# Mutating a minibinder against an N-acetyltransferase domain-containing protein

The target is an N-acetyltransferase domain-containing protein from a Planctomycetota bacterium.

Target sequence: MTLVRSATIEDRAQLEGMHLAYLEALAQHDHPDWEPHELEDKWFTDRDRLFPYVVSDGDEVRGYMLVFGPKYSQAMGFEVNSYIHELFVCAELRGSGLAQAALEHALQERPGTWVTEGLESNGPASRFWARSLAGRPGLRDEVRGAFRTYWFKS

Starting binder: MEELDFEKIDELRSIARGYASAVALFVLEVNDFEVLLRFFYDGTVLVTIDVRDGDDWRLVAQFETPEDELKEAVKETILELLNS

This is the structural model for those sequences.
Amino acid sequence: MTLVRSATIEDRAQLEGMHLAYLEALAQHDHPDWEPHELEDKWFTDRDRLFPYVVSDGDEVRGYMLVFGPKYSQAMGFEVNSYIHELFVCAELRGSGLAQAALEHALQERPGTWVTEGLESNGPASRFWARSLAGRPGLRDEVRGAFRTYWFKS
Amino acid sequence: MEELDFEKIDELRSIARGYASAVALFVLEVNDFEVLLRFFYDGTVLVTIDVRDGDDWRLVAQFETPEDELKEAVKETILELLNS
Repeated sequence: MTLVRSATIEDRAQLEGMHLAYLEALAQHDHPDWEPHELEDKWFTDRDRLFPYVVSDGDEVRGYMLVFGPKYSQAMGFEVNSYIHELFVCAELRGSGLAQAALEHALQERPGTWVTEGLESNGPASRFWARSLAGRPGLRDEVRGAFRTYWFKS
Repeated sequence: MEELDFEKIDELRSIARGYASAVALFVLEVNDFEVLLRFFYDGTVLVTIDVRDGDDWRLVAQFETPEDELKEAVKETILELLNS
């Protein structure tokens, strides 16, 4: 049974592991000298601007999603209510619908304007966004440098 | 006037080069300002500077600068804001 909820400090140990896996996946394509670093405390202390979620399959947390509110979205260069900064699902569970469930939960919880971005060269991520955002109100996308940026509403 | 720590910017740039930097947002606290940095692959940085306004943050500057001018640009901007 899929469950999505806001992350809390009690999730830190599991989030540290998944965040490391997320960063390692990014680094495989971009920077061979990358070194891991710890999950920032602000995920749990900056509750007005950062909105972390965990997604579970049964009793086990299997992924997470980090959403920025308006202030951090502005710092990314976007005047929107929400920006999807990170989305991760354990590799063995990709295609199981967990990432979609996290997205739908966050969109329902945070109505308004949204942006997300992905590396254009990341085929799986690009296919996920194209499929998951299809038919959303206000959907448009644009290639900007190495990224495809998606604007939409919820 | 509180001391400003611009050496932290070099640390953040090193970390950003270890990420695909366009997905990372870095935050510095300098006096009552928050300096938020987004590093791009082309060597530019989007700089956002907010000031604490009660329970919220108010935008006081936003600009792009080459990363090799970043420390000077941030310093000059903060000093101008403190003197205004």

All structures and binding outcomes here are computed, not measured.

## Trial 1: Arg38Phe, Gln62Leu

The binder containing phenylalanine in place of Arg38 and leucine in place of Gln62 is predicted to bind far more loosely. On strand 2, Arg38 forms a salt bridge with target Glu117, lies against Met76 and hydrogen-bonds to its backbone. On strand 4, Gln62 bonds to the backbone of target Gln74. Neither replacement can supply these polar contacts, and no reliable pose emerges.

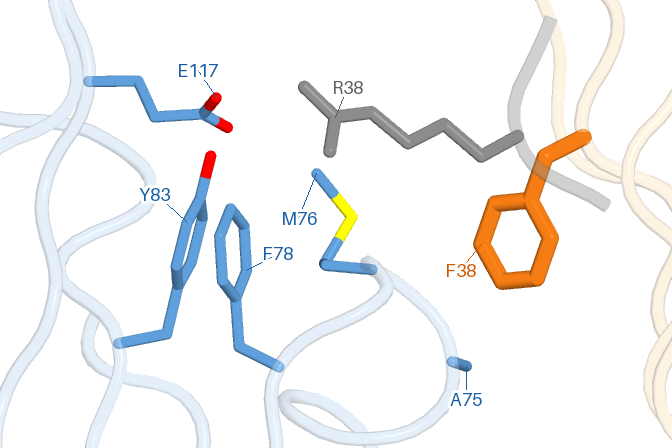
Phenylalanine in place of Arg38, overlaid on the earlier pose near target Met76 and Glu117, with the old side chain gray, the new orange and target residues blue. Only one of the repeated predictions is pictured each time, with dashes for its possible hydrogen bonds; the discussion ignores those that don't recur across predictions.

## Trial 2: Arg17Gln, Ala20Gln, Val27Tyr, Arg38Trp

Swapped into the starting design, glutamine in place of Arg17 and Ala20, tyrosine in place of Val27 and tryptophan in place of Arg38 severely impair predicted binding. Arg17, on helix 1, bonds to target His31 through its backbone, while Ala20 and Val27 only graze the target. Losing the charge of Arg38 is a plausible cause, but the complex is too uncertain to tell.

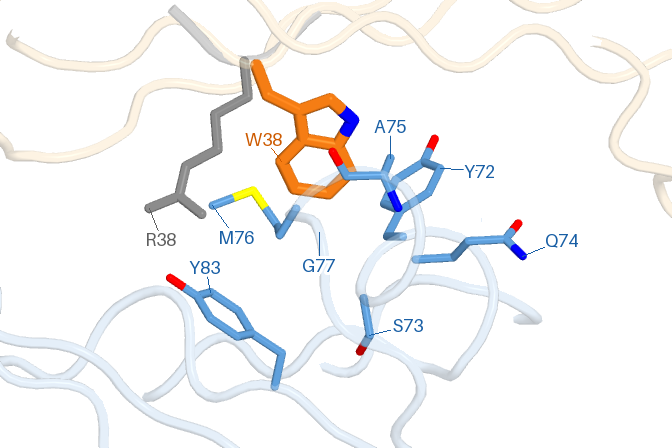
Tryptophan in place of Arg38, overlaid on the earlier pose near target Ala75 and Met76.

## Trial 3: Ala20Tyr, Ala22Tyr, Tyr41Leu, Leu46Tyr

With tyrosine in place of Ala20, Ala22 and Leu46, and leucine in place of Tyr41, the modelled complex is far less stable. No dependable pose remains. Rings may crowd the loop where Ala22 meets target Phe147, and leucine cannot reproduce the hydrogen bond from Tyr41 to target Asp30.

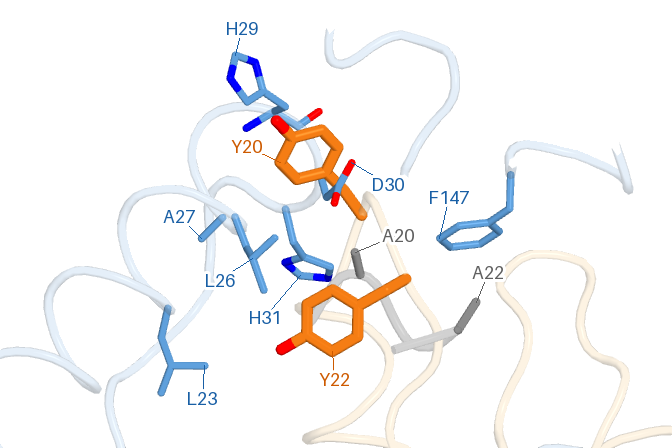
Tyrosine in place of Ala20 and Ala22, overlaid on the earlier pose near target His31 and Phe147.

## Trial 4: Val23Lys, Arg38Phe, Leu46Tyr, Gln62Glu

For the variant with lysine in place of Val23, phenylalanine in place of Arg38, tyrosine in place of Leu46 and glutamate in place of Gln62, predicted binding deteriorates sharply. Its placement is unresolved. Lysine brings a charge where Val23 rests on target Phe147, and the bridge to target Glu117 is again forfeited.

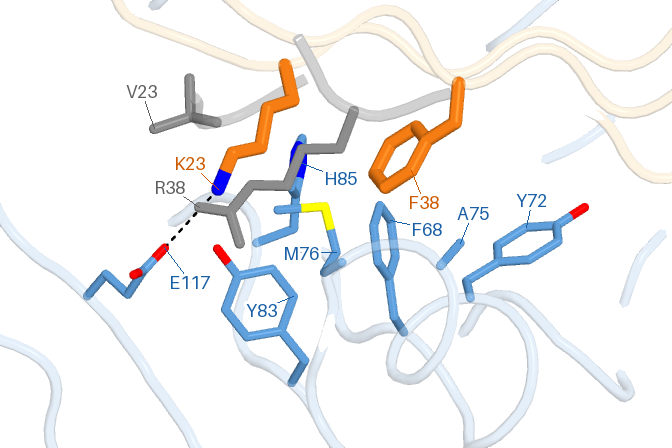
Lysine in place of Val23 and phenylalanine in place of Arg38, with target Met76, His85 and Glu117.

## Trial 5: Ala24Leu, Leu25Met

With leucine in place of Ala24 and methionine in place of Leu25, the interface is expected to become weaker. On strand 1, Leu25 fits against target Phe68, Tyr72, Ala75 and Met76, and methionine keeps all but Ala75. Leu24 finds no lasting partner, while binder Tyr19 loses its hydrogen bond to target His37. The larger hydrophobic surface apparently buys no better fit.

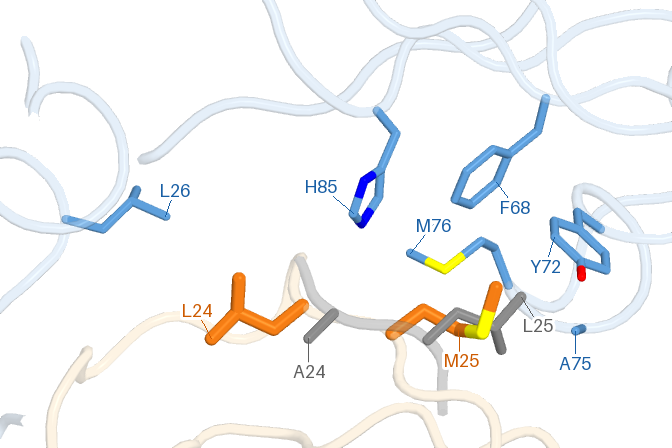
Methionine in place of Leu25 and leucine in place of Ala24, with target Phe68, Tyr72 and Met76.

## Trial 6: Leu25Arg, Leu59Tyr

Arginine in place of Leu25 and tyrosine in place of Leu59 shift predicted binding very unfavorably. No credible pose results. Leu59 lies against target Gln74, but the likelier problem is position 25, where a charge would face a largely nonpolar patch.

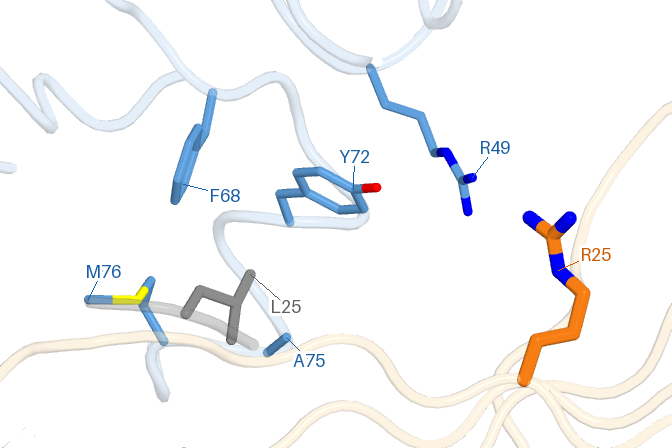
Arginine in place of Leu25, overlaid on the earlier pose near target Phe68, Tyr72 and Met76.

## Trial 7: Tyr19Asp, Glu34Lys, Leu46Phe, Asp50Glu

The sequence with aspartate in place of Tyr19, lysine in place of Glu34, phenylalanine in place of Leu46 and glutamate in place of Asp50 is predicted to bind much more loosely. It has no trustworthy pose. Aspartate lacks the ring that meets target Leu23 and His37, and Lys34 reverses a charge paired with target Arg49. Either could contribute.

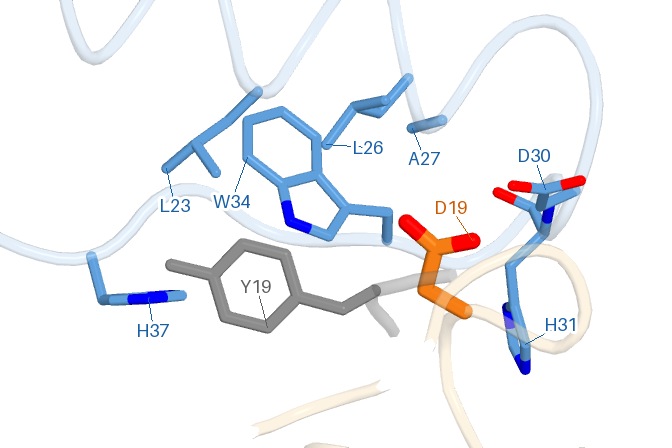
Aspartate in place of Tyr19, overlaid on the earlier pose near target Leu23 and His37.

## Trial 8: Ala22Met, Leu25Ile, Arg38Tyr, Gln62His

Introducing methionine in place of Ala22, isoleucine in place of Leu25, tyrosine in place of Arg38 and histidine in place of Gln62 greatly impairs modelled binding. The pose is again uncertain. Tyrosine can donate a hydrogen bond but offers target Glu117 no positive charge, and isoleucine's branching may disturb the fit at position 25.

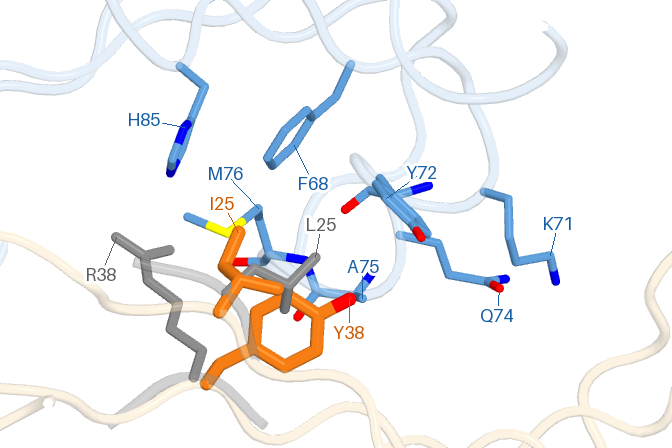
Isoleucine in place of Leu25 and tyrosine in place of Arg38, overlaid on the earlier pose near target Phe68 and Met76.

## Trial 9: Arg17Lys, Ser21Pro, Val23Met, Asp50Tyr

With lysine in place of Arg17, proline in place of Ser21, methionine in place of Val23 and tyrosine in place of Asp50, the predicted complex is more stable. Lys17 preserves the backbone bond to target His31. Pro21 settles against that histidine, where serine had no steady partner, and may stiffen the loop. Met23 retains valine's contacts with target Phe147 and His85 and also reaches Leu26.

On strand 3, Tyr50 trades aspartate's salt bridge with target Lys71 for hydrogen bonds to Gln74 and the Lys71 backbone. Binder Glu34 switches from target Arg49 to Lys71, while binder Asp55 and Asp56 engage Arg49. No single mutation can be credited, and all four carry forward in the best design so far.

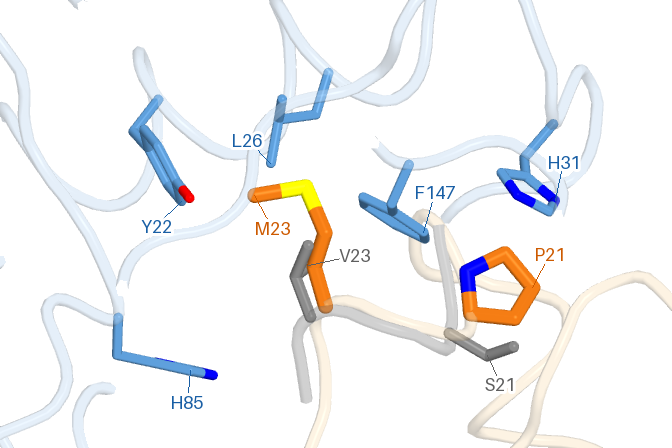
Methionine in place of Val23 and proline in place of Ser21, with target Leu26, His31 and Phe147.

## Trial 10: Pro21Ala, Met23Gln, Leu36Thr, Leu46Phe

For the variant with alanine in place of Pro21, glutamine in place of Met23, threonine in place of Leu36 and phenylalanine in place of Leu46, predicted binding persists roughly unchanged. Ala21 gives up target His31, and Thr36 loses target Tyr72. In return, Gln23 hydrogen-bonds to target Tyr83 and the Glu117 backbone, and Phe46 covers target Ala75 through Gly77. Gains seem to offset losses, and the mutations are not kept.

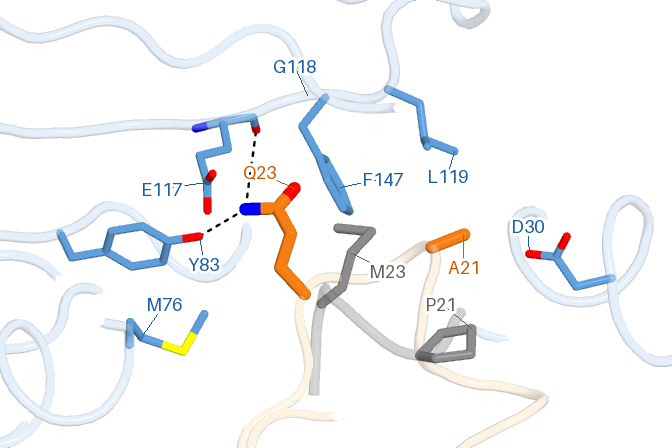
Glutamine in place of Met23 and alanine in place of Pro21, with target Tyr83, Glu117 and Phe147.

## Trial 11: Lys17Thr, Glu34Asp

With threonine in place of Lys17 and aspartate in place of Glu34, the computed interface becomes much weaker. Thr17 still bonds to target His31, but Asp34, perhaps too short, loses the bridge to target Lys71. Binder Tyr19, Ala22 and Met23 lose contacts with target His31, Phe147 and His85, respectively. New links to target Arg144 evidently do not compensate.

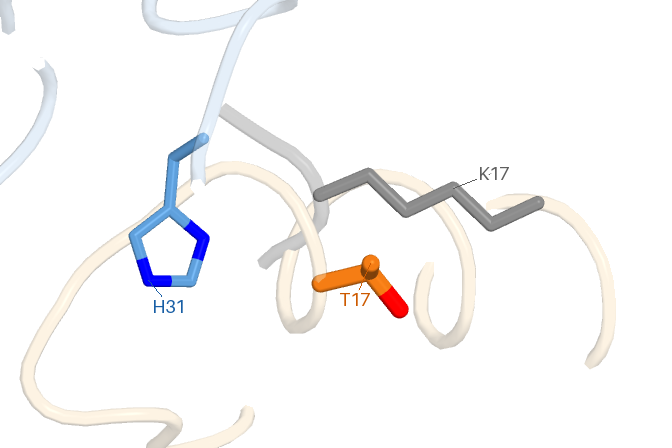
Threonine in place of Lys17, with target His31.

## Trial 12: Leu36Ile, Arg38Leu, Phe40Ile, Tyr50Val

Isoleucine in place of Leu36 and Phe40, leucine in place of Arg38 and valine in place of Tyr50 shift predicted binding steeply downward. No convincing pose survives. The replacements at 38 and 50 cannot make polar contacts, and changing Phe40, which has no steady target partner, might disturb the binder's fold.

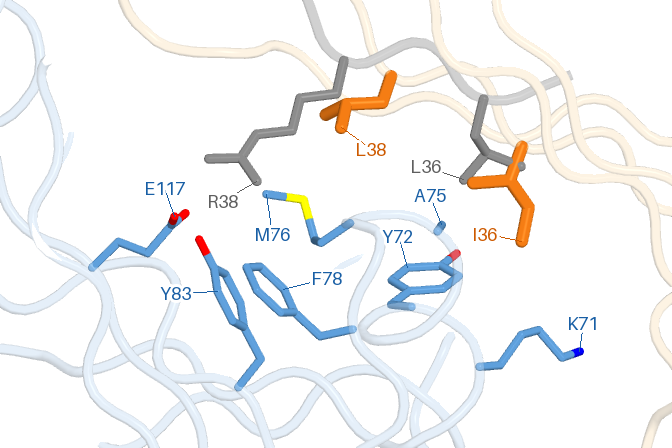
Leucine in place of Arg38 and isoleucine in place of Leu36, with target Tyr72, Met76 and Glu117.

## Trial 13: Pro21Glu, Tyr41Thr, Tyr50Ile, Glu64Asp

The sequence containing glutamate in place of Pro21, threonine in place of Tyr41, isoleucine in place of Tyr50 and aspartate in place of Glu64 is expected to bind far more loosely. The binder shifts, losing backbone bonds to target His31 and His85. Glu21 merely brushes the surface and Ile50 disengages. Thr41 bonds to the target's Ala146 backbone but lacks tyrosine's packing against Leu119 and Phe147. A new bridge from Asp64 to target Arg144 appears insufficient.

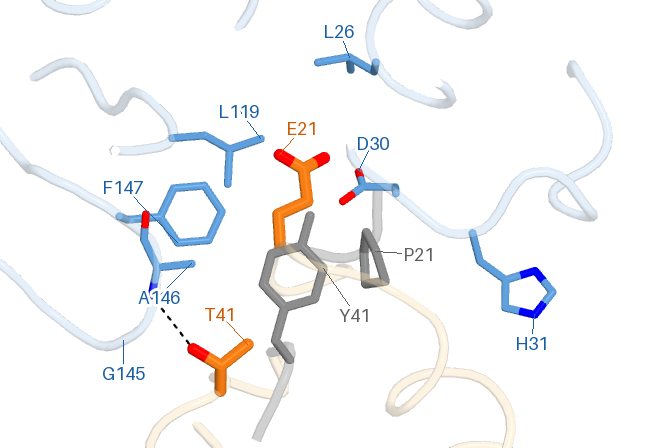
Threonine in place of Tyr41 and glutamate in place of Pro21, with target His31, Ala146 and Phe147.

## Trial 14: Lys17Glu, Leu46Ile, Asp55Arg, Leu59Phe

Swapped into the best design so far, glutamate in place of Lys17, isoleucine in place of Leu46, arginine in place of Asp55 and phenylalanine in place of Leu59 strongly impair predicted binding. The binder adopts a different pose, with Glu17 pairing with target Arg94 and the other new residues making no stable contact. The charge reversals may be responsible, since Arg55 would face target Arg49 in the old pose.

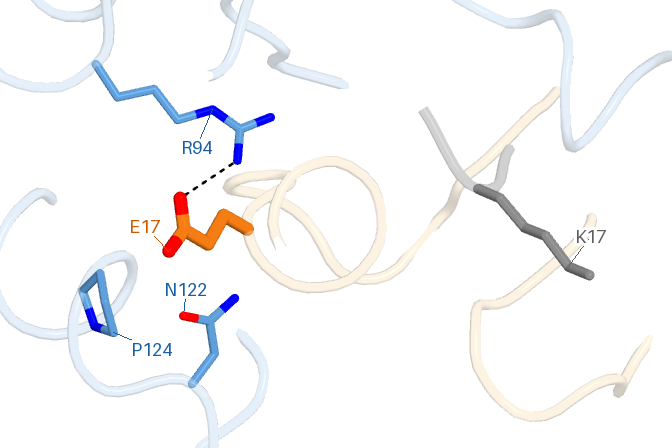
Glutamate in place of Lys17 near target Arg94, with the old binder overlaid on the new pose.

## Trial 15: Ala20Ile, Leu36Phe

With isoleucine in place of Ala20 and phenylalanine in place of Leu36, the modelled complex is more stable. Where alanine only skimmed the target, Ile20 nestles against its Leu23, Leu26, Ala27 and His31. Phe36 keeps target Tyr72 and Ala75 and adds Lys71. Binder Leu25 loses target Tyr72, and Gln62 gains a hydrogen bond to target Gln74 as Tyr50 loses one. Fuller hydrophobic packing probably explains the gain, and both mutations carry forward.

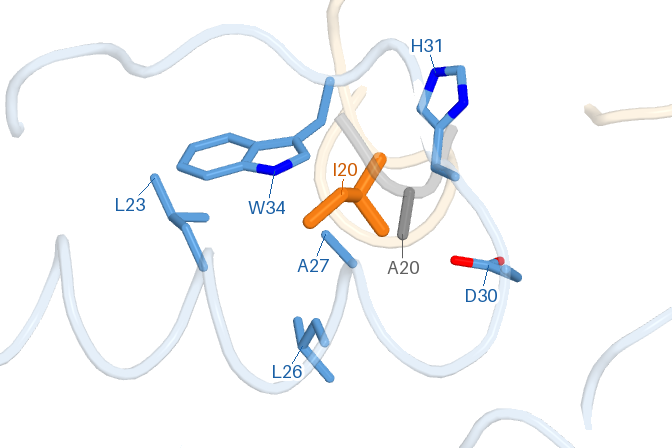
Isoleucine in place of Ala20, with target Leu23, Leu26, Ala27 and His31.

## Trial 16: Tyr19Leu, Arg38Trp

For the variant with leucine in place of Tyr19 and tryptophan in place of Arg38, predicted binding deteriorates drastically. No reliable pose is found. The ring against target His37 and the charge facing target Glu117 disappear together, so their effects cannot be separated.

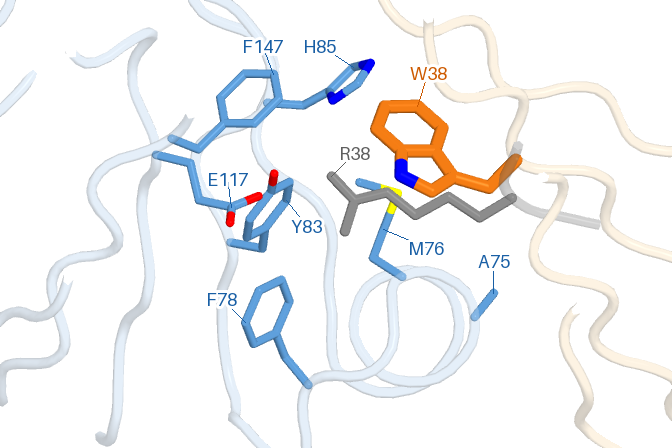
Tryptophan in place of Arg38, with target Met76 and Glu117.

## The final design

The overall best comes from trial 15 and carries Lys17, Ile20, Pro21, Met23, Phe36 and Tyr50. Its interface is confidently modelled, and its predicted binding is far better than the start's.

Final binder: MEELDFEKIDELRSIAKGYIPAMALFVLEVNDFEVFLRFFYDGTVLVTIYVRDGDDWRLVAQFETPEDELKEAVKETILELLNS

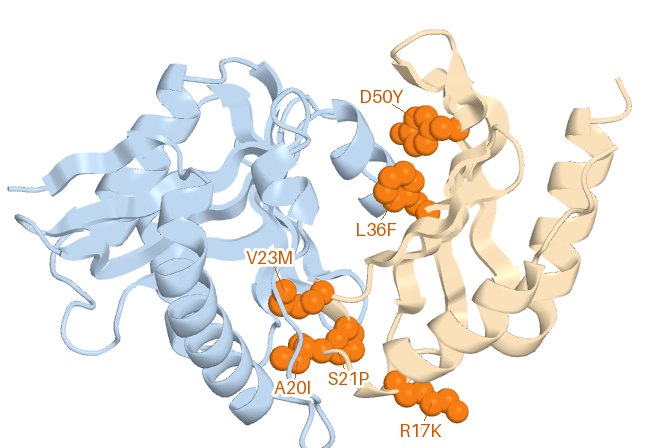
The final complex, with the target pale blue, the binder pale orange and mutated side chains as orange spheres.

## What this target wants

The predictions favor a largely hydrophobic binder loop against the target's Tyr22 to His37 region and Phe147: Tyr19, Ile20, Pro21, a small Ala22 and Met23. On the strands, they favor Leu25 and Phe36 against the target's nonpolar patch around Ala75, Tyr50 along target Lys71, and Gln62 bonding to target Gln74. Binder Tyr41 adds a ring and a hydrogen bond to target Asp30.

They also favor complementary charges, with Arg38 facing target Glu117, Glu34 reaching target Lys71 and Asp56 meeting target Arg49. Every variant lacking Arg38 loses a reliable pose, although that residue is never mutated alone. With the same caution about combined mutations, the predictions argue against charge at 25, shortening or reversing Glu34, and removing the tyrosines at 19, 41 and 50.